# Mutating a minibinder against a DUF3303 protein

The target is a DUF3303 domain-containing protein from Streptomycetaceae.

Target sequence: MRVLLTVQMDTEKANKAITGKTLAHTMKSVFERIKPEAAYFGTKDGMRTAYVVFELDEPSDIPTVAEPFFQDLGAKVTFMPVMNFDEVQAGLQKVGAS

Starting minibinder: SVTLEDLKEAARKNGFPEALLDEVEFVHEMGGVLGLTPEQLAAHLAFLKDGDEKDIINILINGPSKVSPKARREIEEMAASLEEIAKAS

All structures and binding effects here are computed predictions, not laboratory measurements.

## L34->V/L48->F/L60->I

Does this triple mutant bind more strongly or more weakly? More weakly, by prediction, so the starting sequence stays as the working design.

Originally, binder L34 rests on target F31, A39 and F41, binder L48 on target G42 and T43, and binder L60 on target A38, A39, Y40 and Y51. The mutant cannot be placed reliably. All the replacements are hydrophobic, which suggests a problem of shape, though no single mutation can be blamed.

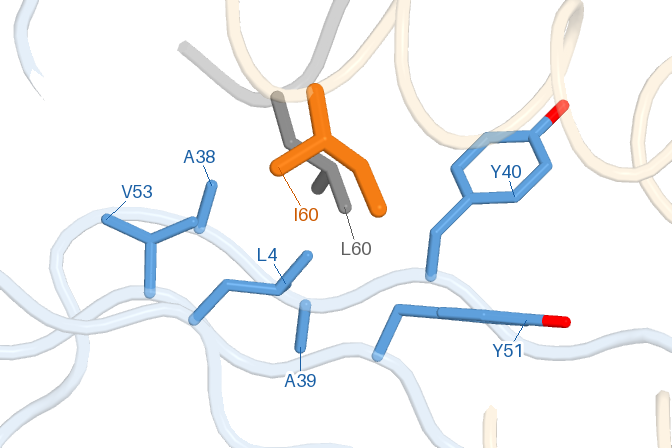
L60->I, with the old side chain gray, the new one orange, and target residues including A38, Y40 and Y51 blue. In every panel, a dashed line is a polar contact in that particular model; a bond that most other predictions lack is treated as absent in the text.

## F26->H/E29->K/L60->D

Is this combination harmful or helpful? Very harmful, the prediction says, and it is dropped.

Binder F26, in helix 2, normally nestles among target residues including I18, L23 and F41, while binder E29 touches target A24. No dependable pose emerges for the mutant. Making two hydrophobic positions polar could be costly, as could reversing a charge.

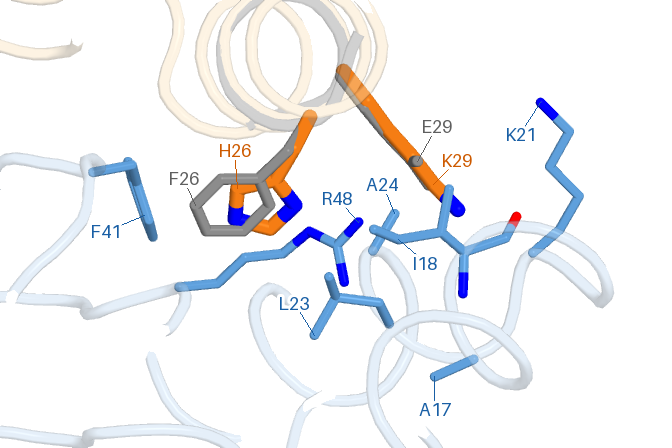
F26->H/E29->K, overlaid on the earlier pose near target I18, L23, A24 and F41.

## F47->Y

Before F47->Y goes on an order sheet, does it hurt binding? Yes, predicted binding suffers, so F47 stays.

This helix 3 phenylalanine leans against target Y40. Tyrosine only grazes that ring, and binder L48 loses target T43. The added hydroxyl may keep the rings from settling together.

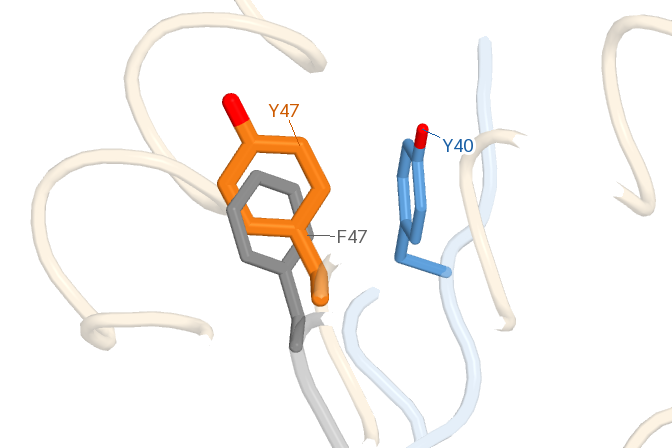
F47->Y beside target Y40.

## V33->F

Which word fits the V33->F mutant's binding, stronger or weaker? Stronger, as modelled, and it becomes the working design.

In helix 2, valine touches target A24 and K28. Phenylalanine reaches target K28, F31 and E32, and its larger ring probably covers that helix better. Nearby, binder D22 and E23 pick up target I18, and binder E25 forms a salt bridge with target K21, while contacts with target M9, G42 and T43 are given up.

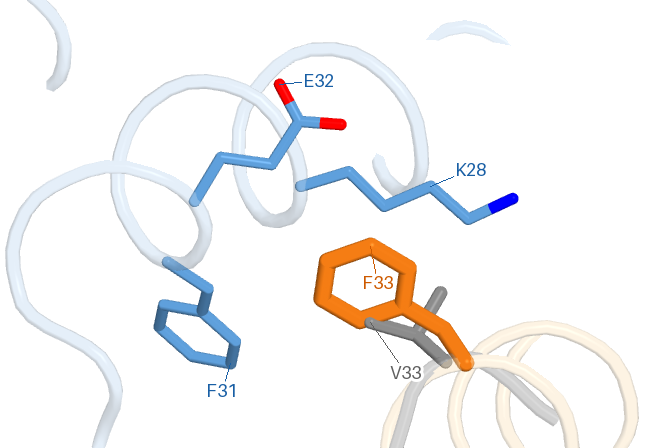
V33->F near target K28, F31 and E32, with the old binder overlaid on the new pose.

## L36->F/I61->L/K87->R

Do these mutations harm or help? They are predicted to help, and all three are kept.

The binder's loop residue 36 had no stable partner, but as phenylalanine it meets target F41. In helix 4, residue 61 keeps target V82 and gains V53, while losing N84 and a backbone hydrogen bond to R2. Binder residue 87 makes no lasting contact either way. Better hydrophobic packing is plausible, but the credit cannot be divided.

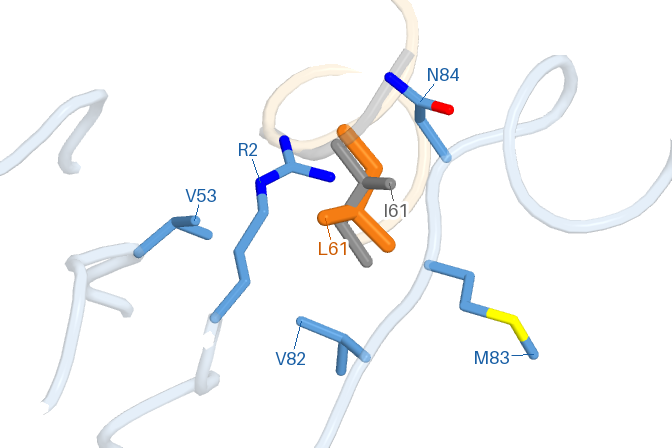
I61->L among target R2, V53, V82 and N84.

## H44->N

Would ordering H44->N mean giving up some binding? No, predicted binding actually improves, and N44 joins the working design.

From helix 3, both histidine and asparagine touch target Y40 and F41 and hydrogen-bond to the F41 backbone. Binder F36 shifts from target F41 to Y40. The smaller side chain may fit this strand more comfortably, but the contacts do not really explain the gain.

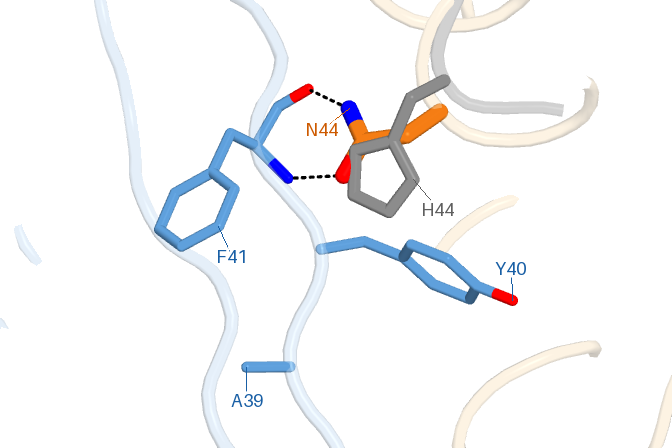
H44->N beside target A39, Y40 and F41.

## L60->A

Stronger or weaker with L60->A? Neither: computed binding is about equal, and L60 stays.

This helix 4 leucine spans target A38, A39, Y40, Y51 and V53, whereas alanine reaches only Y40. Evidently a side chain can touch a broad surface without being essential.

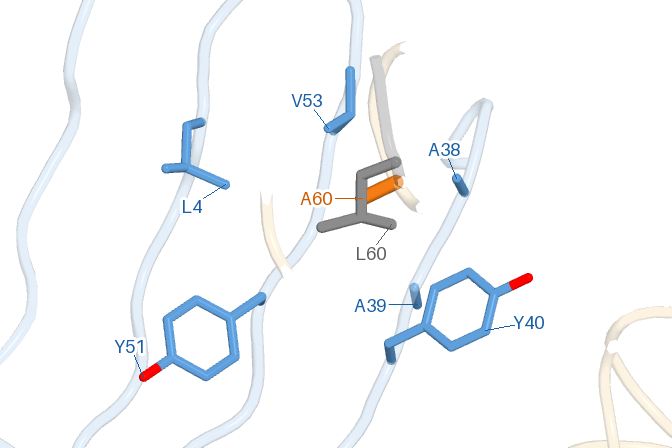
L60->A facing target A38, A39, Y40, Y51 and V53.

## V27->I

Is V27->I harmful or helpful? Very harmful in the prediction, so it is discarded.

Binder V27, in helix 2, has no consistent target contact. Isoleucine reaches target F41, but binder N44 stops packing against that ring and binder F36 loses target Y40. The extra methyl group may crowd an already snug region.

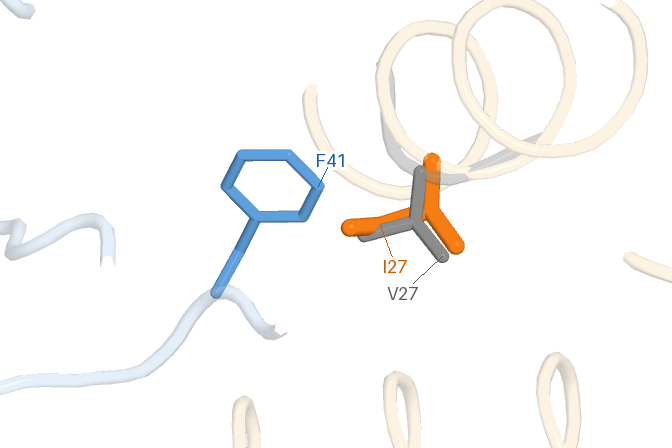
V27->I next to target F41.

## L60->A/P64->V

Before anyone orders this pair, does it hurt binding? No, it is predicted to be essentially neutral, and the working design is unchanged.

Alanine again retains only target Y40, and the binder's loop position 64 has no regular partner as either proline or valine. Binder F36 and N44 lose the same packing as with V27->I, so those losses alone probably do not explain that mutant's large drop.

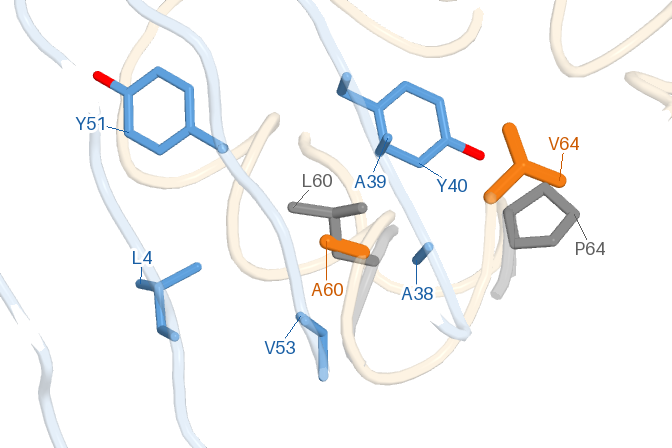
L60->A/P64->V, with target A38, Y40, Y51 and V53.

## E53->F

Is binding stronger or weaker with E53->F? Far weaker, by prediction, so E53 stays.

This helix 4 glutamate forms a salt bridge with target K44 and a hydrogen bond with target Y51. Phenylalanine still lies against Y51 but can make neither bond. The site appears to need the carboxylate's polar interactions more than added hydrophobic surface.

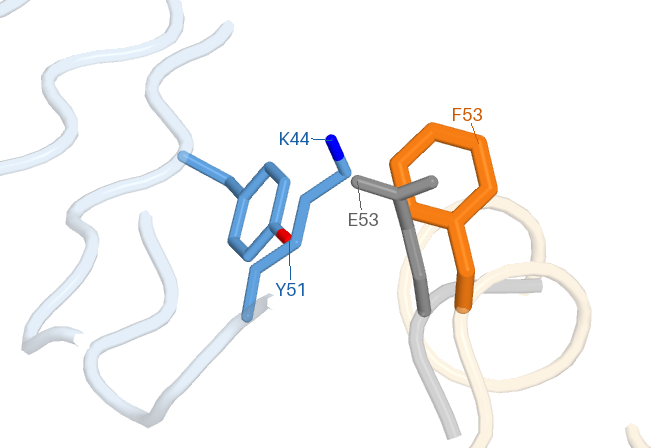
E53->F with target K44 and Y51.

## L61->A

Does L61->A do harm or good? Considerable harm to modelled binding, and it is rejected.

In the working design, L61 sits against target V53, V82 and N84. Alanine merely brushes target M83, N84, F85 and V88, and contacts rearrange as far away as binder V27. The leucine probably anchors helix 4 on the target's valines, which a lone methyl group cannot reach.

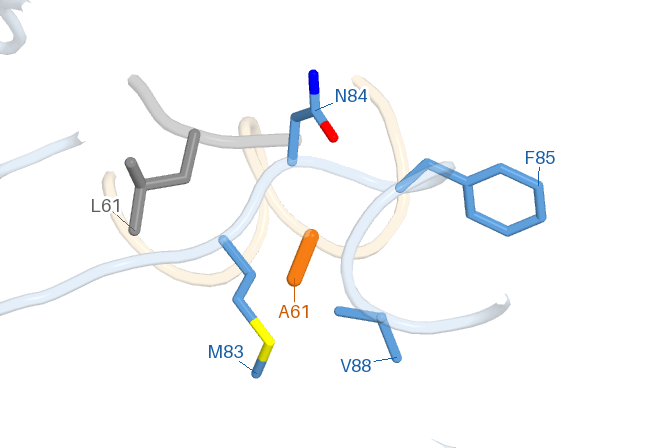
L61->A near target M83, N84, F85 and V88, with the old binder overlaid on the new pose.

## I56->W

If I56->W went on the order sheet, would binding suffer? Yes, it is expected to suffer badly, so I56 remains.

Isoleucine, in helix 4, presses against target Y51. Tryptophan loses that contact and only skims target Y40. Its broad, rigid ring is probably too large for the space.

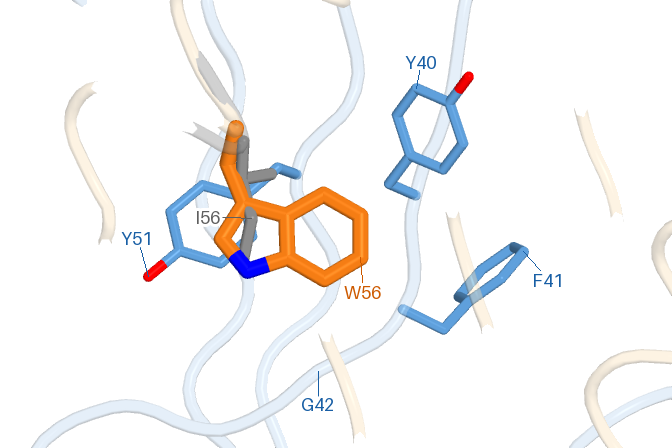
I56->W near target Y40, F41, G42 and Y51.

## L60->Q

Pick the word for L60->Q: stronger or weaker? Predicted binding is weaker, and leucine is retained.

Glutamine keeps target Y40 and V53 and adds a hydrogen bond to the Y51 backbone, but no longer packs against A38, A39 or Y51. Binder N62 also slips off target N84. Since alanine is tolerated here, the likelier cost is burying a polar amide, which the new bond may not repay.

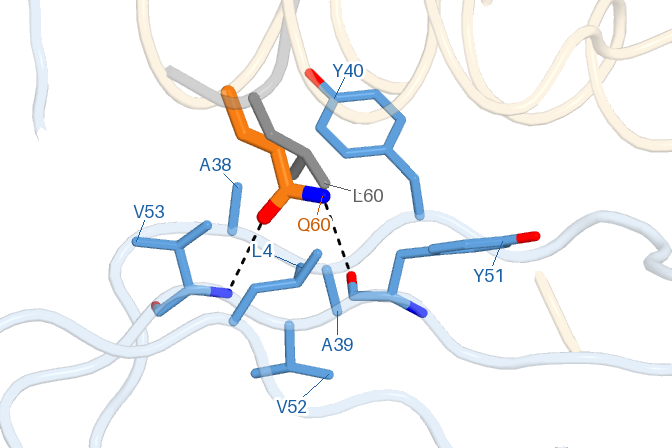
L60->Q among target A38, A39, Y40, Y51 and V53.

## M30->E

Harmful or helpful, M30->E? Severely harmful, as computed, so M30 stays.

From helix 2, methionine extends among target A24, M27, K28, F31 and F41, a largely hydrophobic patch where a helix meets a strand. The mutant has no trustworthy pose, but burying a negative charge there would probably be expensive.

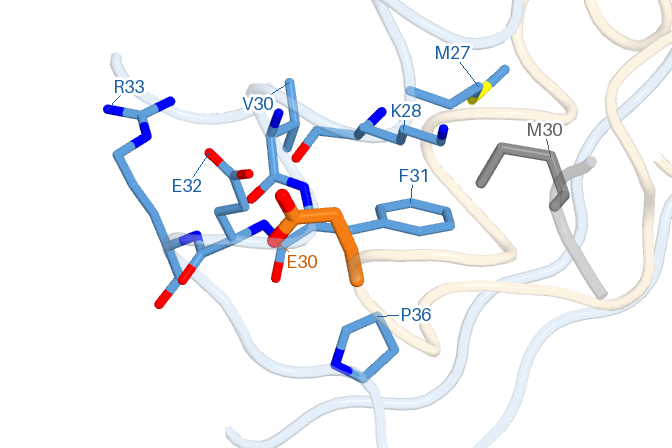
M30->E, overlaid on the earlier pose near target M27, K28 and F31.

## F26->Y/E29->L/L48->V

Should anyone ordering this trio expect a loss of binding? Yes, a large one is predicted, and none of it is carried forward.

In the working design, binder F26 contacts target I18, L23, A24, M27 and F41, binder E29 forms a salt bridge with target K28, and binder L48 is only lightly engaged. The mutant's placement is uncertain. A buried hydroxyl or the missing charge pair could matter, but the effects cannot be separated.

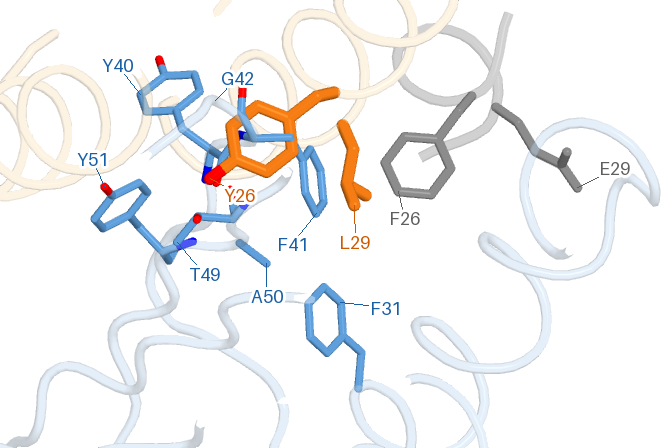
F26->Y/E29->L, overlaid on the earlier pose, with target F31, Y40, F41 and Y51.

## L34->P

Does L34->P make binding stronger or weaker? Much weaker in the prediction, so L34 is kept.

Leucine touches target F31, while proline holds no stable contact, and binder E29 loses its salt bridge to target K28. Proline lacks the backbone hydrogen that helices rely on, so it may also distort helix 2.

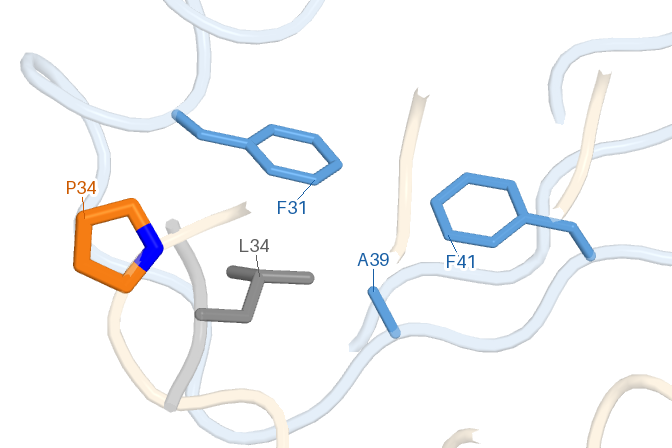
L34->P near target F31, A39 and F41.

## E23->D/I59->M

Is this pair harmful or helpful? Helpful, according to the prediction, and both enter the working design.

In helix 2, the shorter aspartate keeps the salt bridge to target R48 but sheds glutamate's packing against I18 and R48. In helix 4, residue 59 touches target Y40 before and after, while binder A43 loses that contact. These changes do not clearly explain the gain, and neither mutation is tested alone.

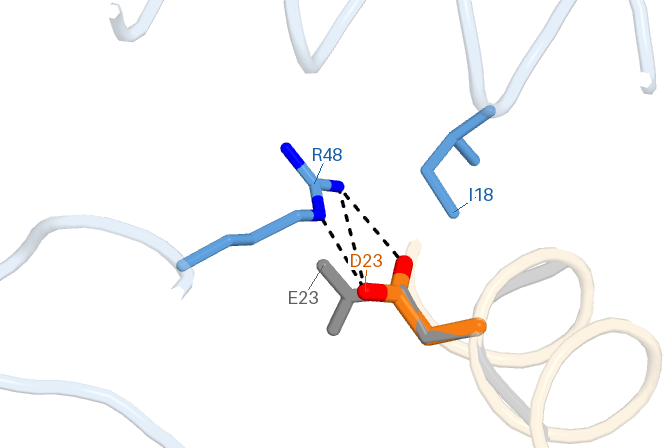
E23->D with target I18 and R48.

## What this target wants from a binder

The best design carries E23->D/V33->F/L36->F/H44->N/I59->M/I61->L/K87->R. It is predicted to bind far better than the starting design, with a confidently modelled interface.

Final sequence: SVTLEDLKEAARKNGFPEALLDDVEFVHEMGGFLGFTPEQLAANLAFLKDGDEKDIINMLLNGPSKVSPKARREIEEMAASLEEIARAS

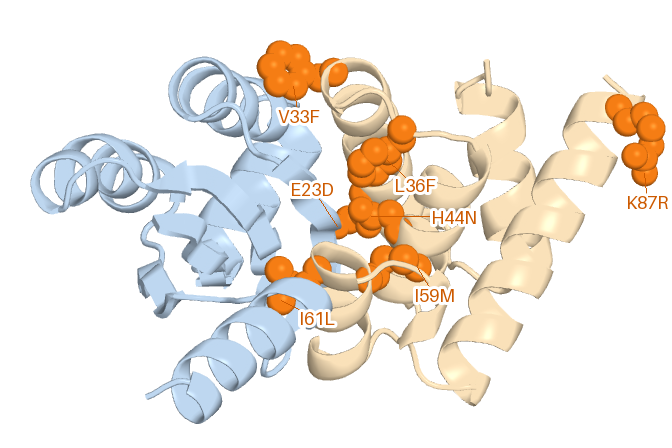
The final complex, with the target pale blue, the binder pale orange and the mutated side chains as orange spheres.

The predictions favor a hydrophobic face on binder helix 2, where F26, M30 and L34 cover target I18, L23, M27, F31 and F41, and phenylalanine at binder position 33 extends the coverage. Against target Y40 and F41, they prefer asparagine to histidine at binder position 44, and phenylalanine to tyrosine at 47.

On helix 4, they favor medium-sized aliphatic side chains at 56, facing target Y51, and at 61, facing target V53 and V82. Binder position 60 accepts either leucine or alanine. Acidic residues suit places where the target offers a positive charge, most clearly binder E53 opposite target K44. Binder D23, E25 and E29 likewise pair with target R48, K21 and K28, though their separate contributions are untested.

In the binder, the predictions argue against a negative charge at 30, a polar amide at 60, extra bulk at 27 or 56, proline at 34, an aromatic ring in place of E53, and trimming 61 to alanine.